The binder covers a surface made of an aromatic loop, an acidic stretch and neighbouring strands. This surface belongs to the target, an 8-oxo-dGTP diphosphatase from the Terrabacteria group.

Target sequence: MTVEHRVAAAVLVRDSHVLLCHRRADRAWYPDVWDFPGGHVEDGETVVDTVRRECREELGIAAAAAHRELARWVEADEDITFVQLLRWDGTPRNLAPEEHDDVRWFALAEAVDLTLPDPRYPGLLRRVLPAE

Starting minibinder, 63 residues: SEEDARIYRALARMFWFLYRNGEEDFILSLLGQGLSLRELYEAVRRYVQEFMERNGISRKDAR

Predicted complex (target, then binder):
């Protein structure tokens, strides 16, 4: 089976909260859900290069290369890698309003009750956030 | 199988996309043709790609 899209998603955790972006309702794919920032892996990029670039473009933060790969999900129509970035400079803000209409920090209990892109997301979130 | 599960999830995403865009008649036309799962996937994927091209819909997203 041929995978059409390679995607990398950035997982940012601070103070027992995870950063999520609310995808606009008019988005063609995954509208109106909370998801991680991220995007397509460009030619010549690693997944870490991608999430660092996307975080700069979408959030205005400069992430260090220090990271932890959490998961890679290979679907029929996409290949997505979730990369936790361990350190960054700057305060996240919504620099991509055409893609997201909100950017917000969530604790685990809040995050698992959100409308999320895939039923596997709560398990991923529990790996990076304390149970409360 | 795991491969079948991947196809099924992709189909579900594409069906919701088409439904949201008023294209459910295409979905119904396919279900009457006795297609295998892979044949259905390929037909739907192709139609979605053509629909996006016709309507100027970008594939630039975090998915």

The binder's helix 1 spans the target's aromatic loop (Ala28 to Pro31) and acidic stretch (Glu75 to Glu78), while helix 3 and the C-terminal tail add further contacts. All structures and outcomes here are computed, and none is confirmed by experiment. Each candidate makes swaps in the best binder so far, called the reference. Swaps come in groups, so explanations are inferences.

Does binding drop after Ile7 to Gln, Phe17 to Trp and Asp61 to Gln?

Prediction: Yes, it drops. In helix 1, Ile7 rests on target Met1, and Phe17 on target Ala28 and Trp29. Added polarity and bulk may spoil these fits, but the candidate cannot be placed reliably, so its contacts are unknown.

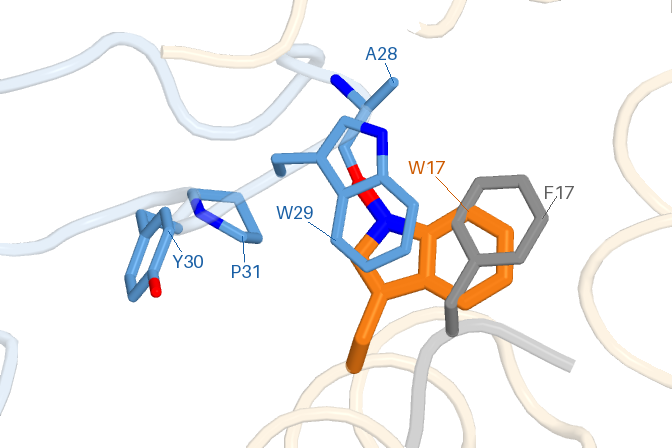
Phe17 to Trp (old side chain gray, new orange) beside target Ala28, Trp29 and Tyr30 (blue). Dashes in these pictures mark polar contacts in a single prediction; the discussion ignores those that don't recur across predictions.

Do Arg6 to Val, Ile7 to Arg and Arg20 to Asp strengthen or weaken the complex?

Prediction: They weaken it, leaving its geometry uncertain. Arg6 and Arg20, near opposite ends of helix 1, hydrogen-bond to the target backbone at Val74 and Ala25. Neither valine nor aspartate offers a comparable side-chain donor.

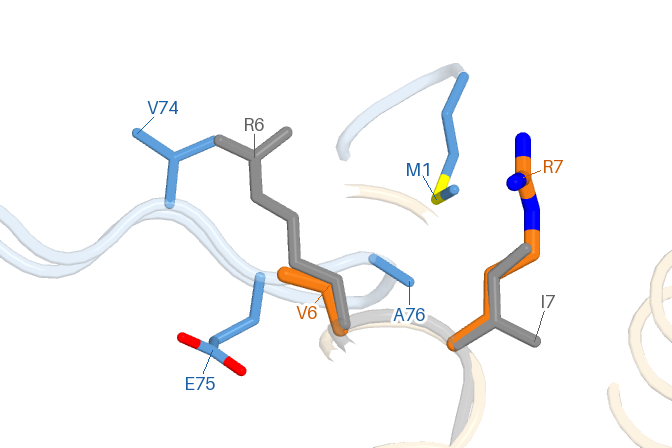
Arg6 to Val and Ile7 to Arg, overlaid on the reference pose, near target Met1 and Val74.

How does a candidate with Ile7 to Val, Arg9 to Tyr and Ile57 to Met compare with the reference?

Prediction: It falls behind, with no dependable placement. Arg9 in helix 1 forms a salt bridge with target Glu75 but lies near target Arg120. Tyrosine would remove the attraction along with the repulsion.

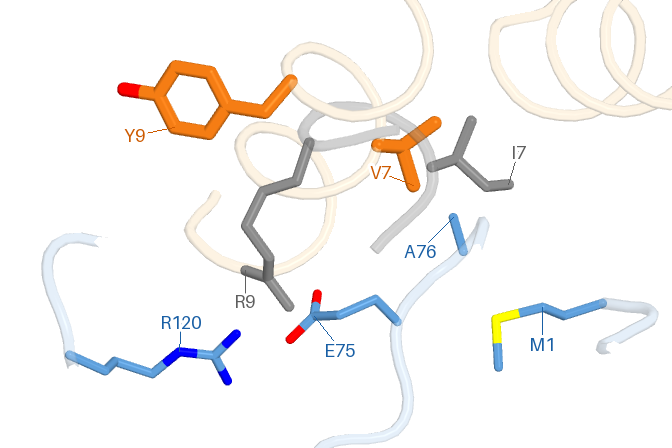
Arg9 to Tyr and Ile7 to Val, with target Met1, Glu75 and Arg120.

Is affinity gained or lost with Arg6 to Leu, Phe17 to Val and Val48 to Leu?

Prediction: Some is lost. Phe17 and helix 3's Val48 both lean on target Trp29. Reshaping them may loosen the fit around that ring, though no trustworthy structure shows it.

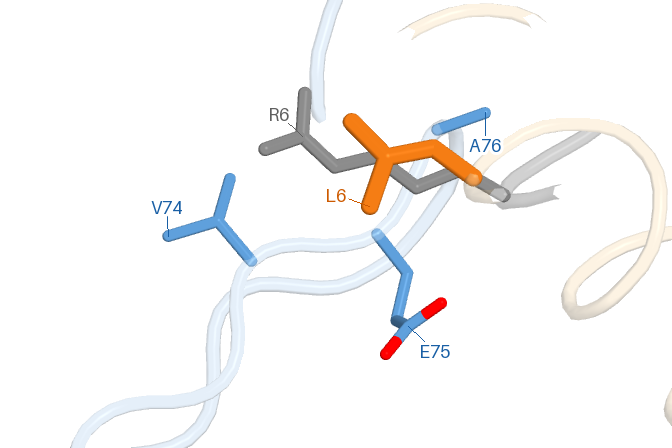
Arg6 to Leu beside target Val74, Glu75 and Ala76.

Does binding go down with Arg6 to Val, Tyr41 to Ala and Ile57 to Tyr?

Prediction: Yes, and the binder's position becomes unclear. Tyr41 in helix 3 covers target Ala76 and bonds to its backbone. Alanine lacks both ring and hydroxyl, and Val6 may further loosen the hold on this stretch.

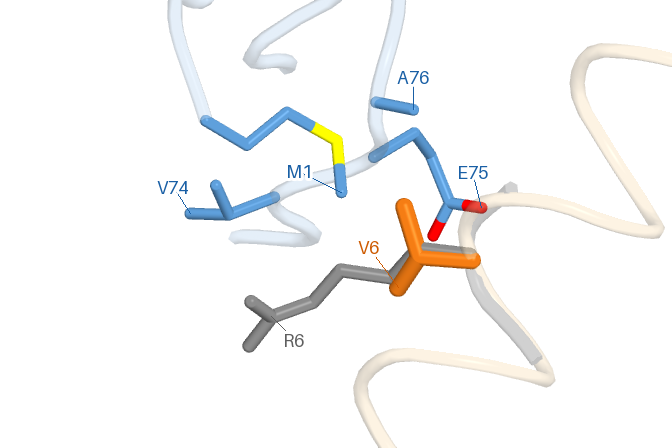
Arg6 to Val, overlaid on the reference pose, near target Val74 and Ala76.

Is the complex stronger or weaker with Met14 to Val, Gln49 to Arg and Glu50 to Ala?

Prediction: Weaker, with no settled arrangement. Met14 only grazes target Trp29, Gln49 brushes target Glu4, and Glu50 has no lasting partner. These contacts do not explain the loss.

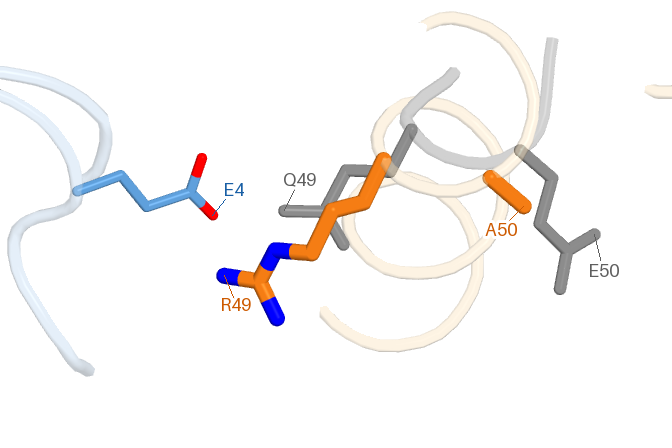
Gln49 to Arg and Glu50 to Ala, with target Glu4.

Where do Met14 to Val, Lys60 to Ala and Asp61 to Pro leave binding relative to the reference?

Prediction: Behind it. All three original residues meet the target only lightly. Proline might restrict the tail, or valine unsettle helix 1, but the modelled complex is too uncertain to say.

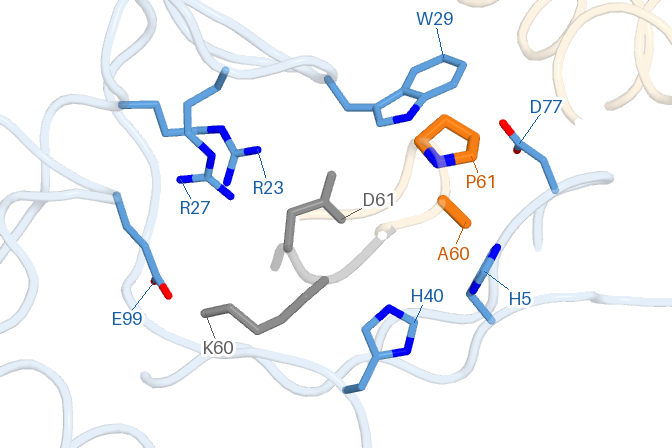
Lys60 to Ala and Asp61 to Pro, overlaid on the reference pose, near target Arg23, Arg27 and His40.

Does a candidate with Arg20 to Trp, Asp61 to Ile and Ala62 to Trp gain or lose affinity?

Prediction: It loses affinity and finds no clear pose. Arg20's bond to target Ala25 is probably lost, and bulky hydrophobic groups in the tail may sit poorly beside target Arg23 and Arg27.

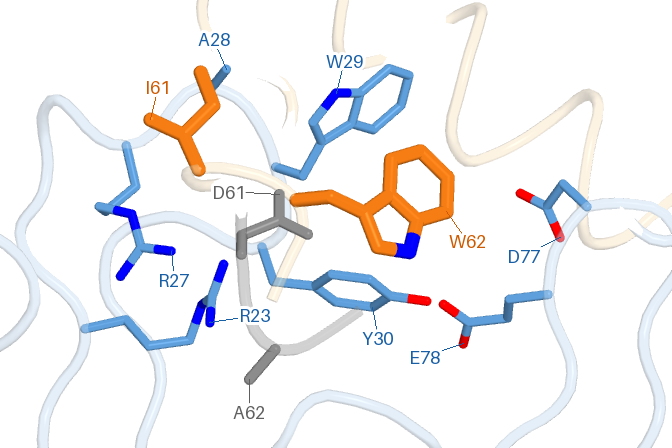
Ala62 to Trp and Asp61 to Ile, overlaid on the reference pose, near target Arg23, Arg27 and Trp29.

Does binding fall after Glu3 to Asn, Arg13 to Ile and Arg63 to Glu?

Prediction: Yes, it falls. Arg13 in helix 1 pairs with target Glu75 and Asp77, and the terminal Arg63 with target Asp35 and Glu78. The new contacts are unresolved, but removing one positive charge and reversing another should suit these acids badly.

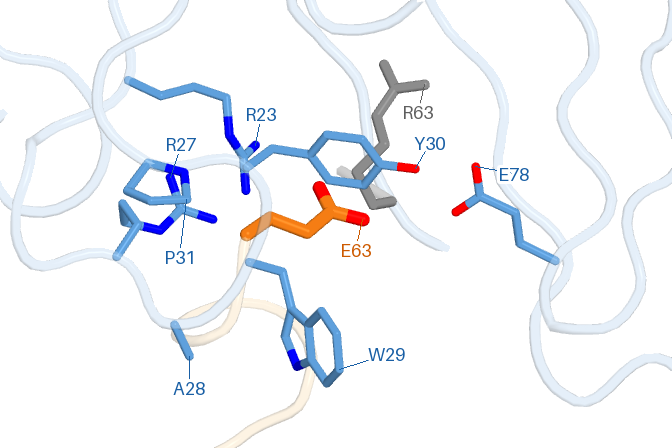
Arg63 to Glu, overlaid on the reference pose, with target Arg23, Tyr30 and Glu78.

Do Arg9 to Tyr, Ala10 to Asp and Asp61 to Trp tighten or loosen the complex?

Prediction: They loosen it, and no reliable fit emerges. The small Ala10 lies against target Asp77, so aspartate there would bring like charges together. Arg9's salt bridge is also given up.

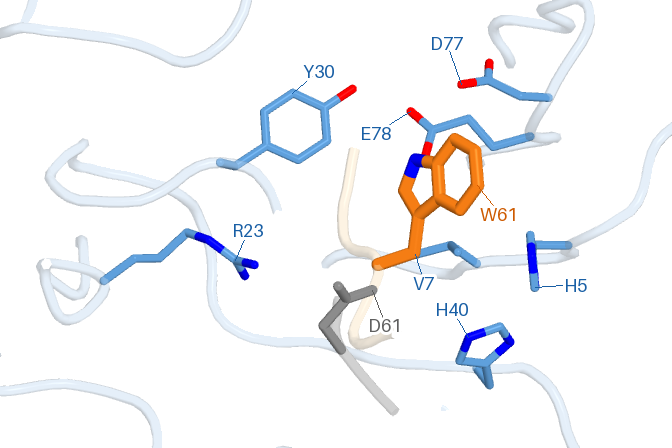
Asp61 to Trp, overlaid on the reference pose, with target His5, Arg23 and His40.

How do Glu3 to His, Phe17 to Ala and Arg20 to Asn stack up against the reference?

Prediction: Behind it, with the placement in doubt. All three lie in helix 1. Alanine cannot cover target Ala28 and Trp29 as Phe17 does, which is one plausible cost.

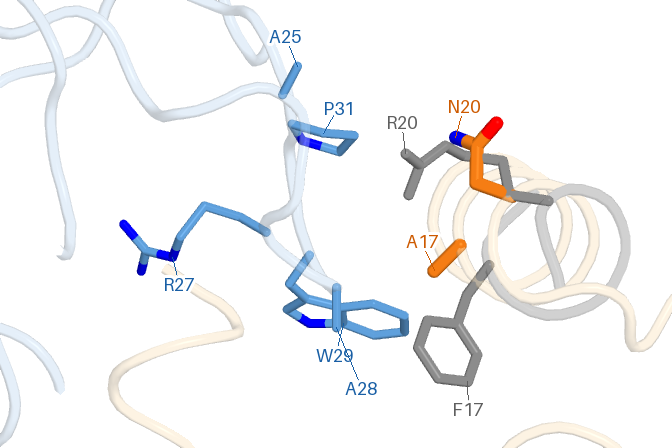
Arg20 to Asn and Phe17 to Ala beside target Ala28, Trp29 and Pro31.

Does affinity rise or fall with Arg6 to Gln, Arg20 to Asn and Ala62 to Met?

Prediction: It rises greatly, and this candidate becomes the reference. Gln6 keeps the bond to target Val74 and adds contact with target Glu75. Asn20 trades the target backbone at Ala25 for that at Arg27 and Ala28. Where Ala62 hardly reached the target, Met62 nestles against its His5 and Trp29 and bonds through the backbone to its Arg23, possibly anchoring the tail. Binder Trp16 also settles onto target Tyr30 and Pro31. Asn20 appeared in the previous candidate too, so it does not guarantee a gain.

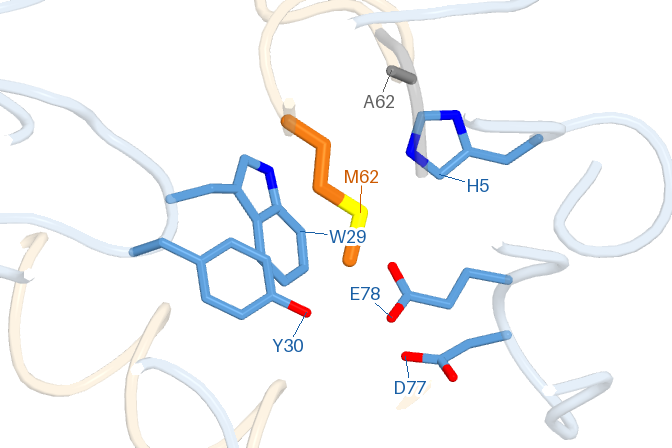
Ala62 to Met, with the old binder overlaid on the new pose, near target His5 and Trp29.

Does binding decline with Val48 to Trp, Met62 to Ile and Arg63 to Leu?

Prediction: Yes, sharply, leaving no credible pose. Leucine cannot reproduce Arg63's salt bridges or its hydrogen bond to target Tyr121. Trp48 may also crowd target Trp29, and branched Ile62 lacks methionine's reach.

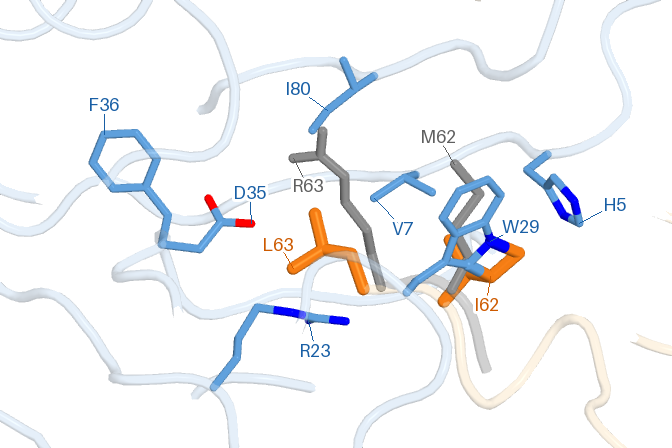
Arg63 to Leu and Met62 to Ile, with target His5, Trp29 and Asp35.

Do Met14 to Asn, Glu23 to Gln and Met52 to Glu strengthen or weaken the complex?

Prediction: They strengthen it, and all three carry forward. Asn14 in helix 1 replaces a faint touch on target Trp29 with a hydrogen bond to target Asp77. Glu52 in helix 3 hydrogen-bonds to target Trp29, where methionine simply rested. These polar pairings plausibly help, although Asn20 loses its bond to target Arg27. Position 23, in helix 2, has no stable contact before or after.

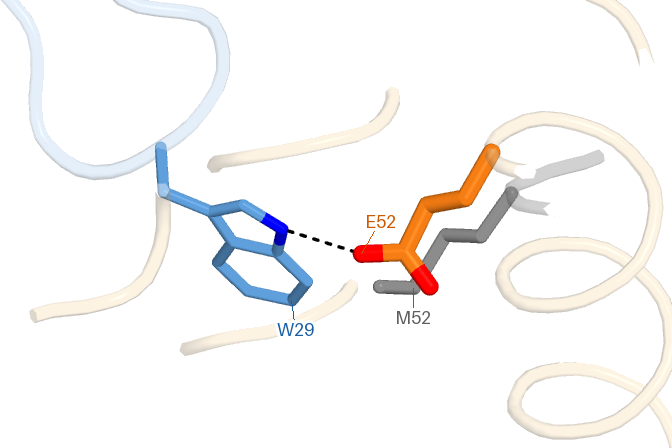
Met52 to Glu beside target Trp29.

How does a candidate with Ile7 to Phe, Ile57 to Pro and Met62 to Glu fare against the reference?

Prediction: Far behind, with its contacts undetermined. Met62 lies against target His5, Trp29 and Glu78, and that acid could repel a glutamate. Proline may also distort the tail where Ile57 meets target Ala28.

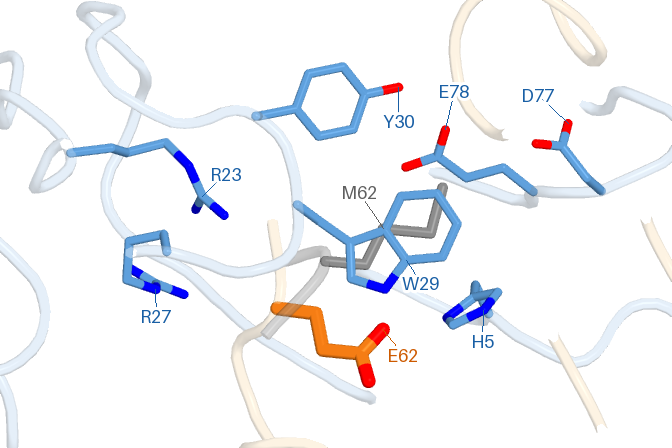
Met62 to Glu, with target His5, Trp29 and Glu78.

Is affinity gained or lost with Arg9 to Ile, Arg59 to Glu and Arg63 to Lys?

Prediction: Some is lost. Ile9 still touches target Glu75 but cannot form the salt bridge. Glu59 gives up a bond to target Glu4 for one to target His40. Lys63 keeps the bridge to target Asp35 but shifts toward target Gly38 and Gly39, leaving target Glu78 and Tyr121. Positive charge alone may therefore be insufficient there.

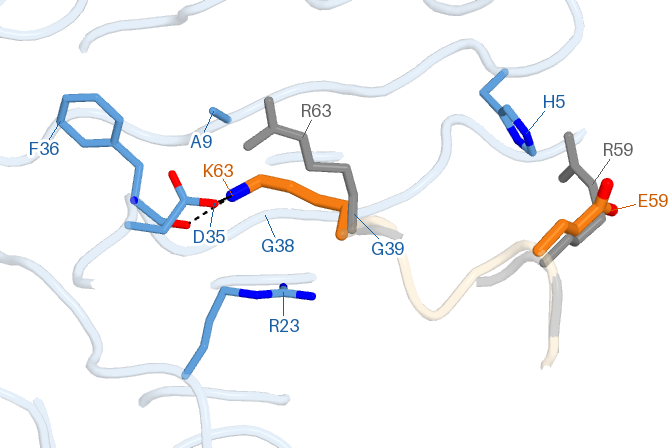
Arg63 to Lys and Arg59 to Glu, with target His5, Asp35 and Gly38.

Does binding go down after Tyr41 to Phe, Gln49 to Arg and Arg59 to Pro?

Prediction: No, it goes up, and these swaps join the reference. Phe41 stays on target Ala76 and exchanges target Met1 for Asp77. Arg49 turns a hydrogen bond with target Glu4 into a salt bridge, though it also featured in an earlier losing candidate. Pro59 surrenders most of arginine's contact but might usefully stiffen the tail.

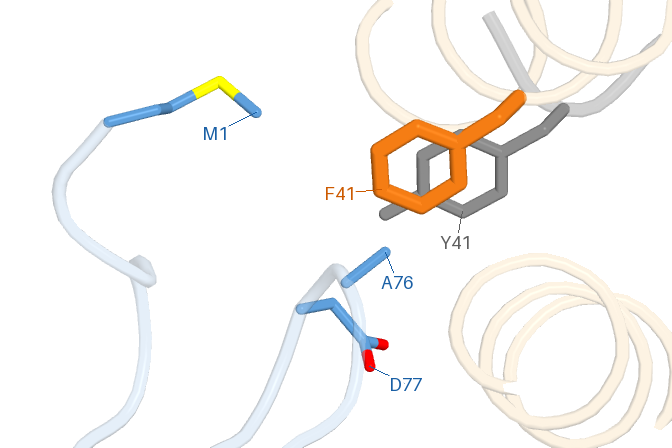
Tyr41 to Phe, with target Met1, Ala76 and Asp77.

Do Trp16 to Arg, Glu50 to Ala and Arg54 to Glu make the complex stronger or weaker?

Prediction: Neither; it is about level, so the reference stays. Trp16 in helix 1 covers target Tyr30, Val33 and Pro117. Arginine keeps the Tyr30 contact and bonds to the Pro117 backbone, perhaps offsetting lost packing and the loss of Arg9's salt bridge. Positions 50 and 54 in helix 3 make no persistent contact.

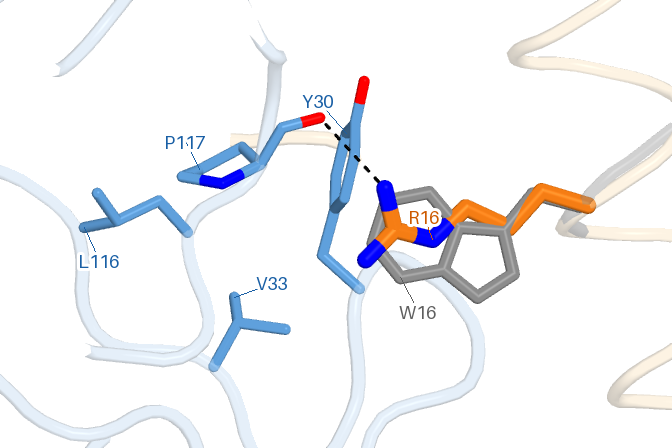
Trp16 to Arg beside target Tyr30, Val33 and Pro117.

Where does a candidate with Gln6 to Lys, Asn14 to Trp and Asp61 to Val stand against the reference?

Prediction: Behind it. Asp61 by now forms a salt bridge with target Arg27 and bonds to the target backbone at Ala28 and Trp29, whereas valine scarcely makes contact. Trp14 replaces the hydrogen bond to target Asp77 with packing, and Lys6 retains only the bond to target Val74. Lost polar contacts are a likely cause.

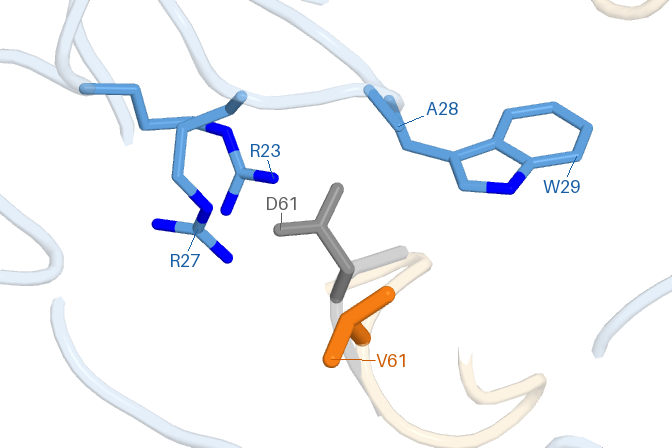
Asp61 to Val, with target Arg23, Arg27, Ala28 and Trp29.

The best design overall carries Gln6, Asn14, Asn20, Gln23, Phe41, Arg49, Glu52, Pro59 and Met62. It is predicted to bind far better than the start, with a confidently modelled interface.

Final sequence: SEEDAQIYRALARNFWFLYNNGQEDFILSLLGQGLSLRELFEAVRRYVREFEERNGISPKDMR

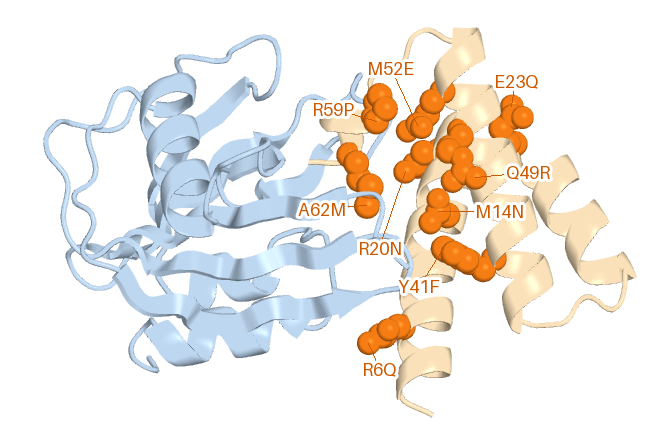
The final complex, with the target pale blue, the binder pale orange and side chains that differ from the start as orange spheres.

The predictions favor a binder that meets the target's acids with arginines and hydrogen-bond donors. Binder Arg13 pairs with target Glu75, Asp77 and Glu78, binder Arg9 with target Glu75, and binder Arg45 and Arg49 with target Glu4. Neutral amides at binder positions 6 and 14 bond to the target's Val74 backbone and Asp77, while a small Ala10 and an aromatic Phe41 fit against the same stretch.

Around the target's aromatic loop, they favor nonpolar cover from binder Phe17 and Val48, with a hydrogen-bond acceptor at 52. Position 16 appears to accept tryptophan or arginine. In the tail, they favor aspartate at 61 facing target Arg27, a flexible hydrophobic residue at 62, and arginine at 63 reaching target Asp35, Glu78 and Tyr121.

The predictions argue against removing the arginines at 9, 13 or 63, placing acids at 10 or 62, resizing Phe17, enlarging Val48, or making 61 hydrophobic. Each of these lessons comes from grouped swaps, so none isolates a single residue's effect.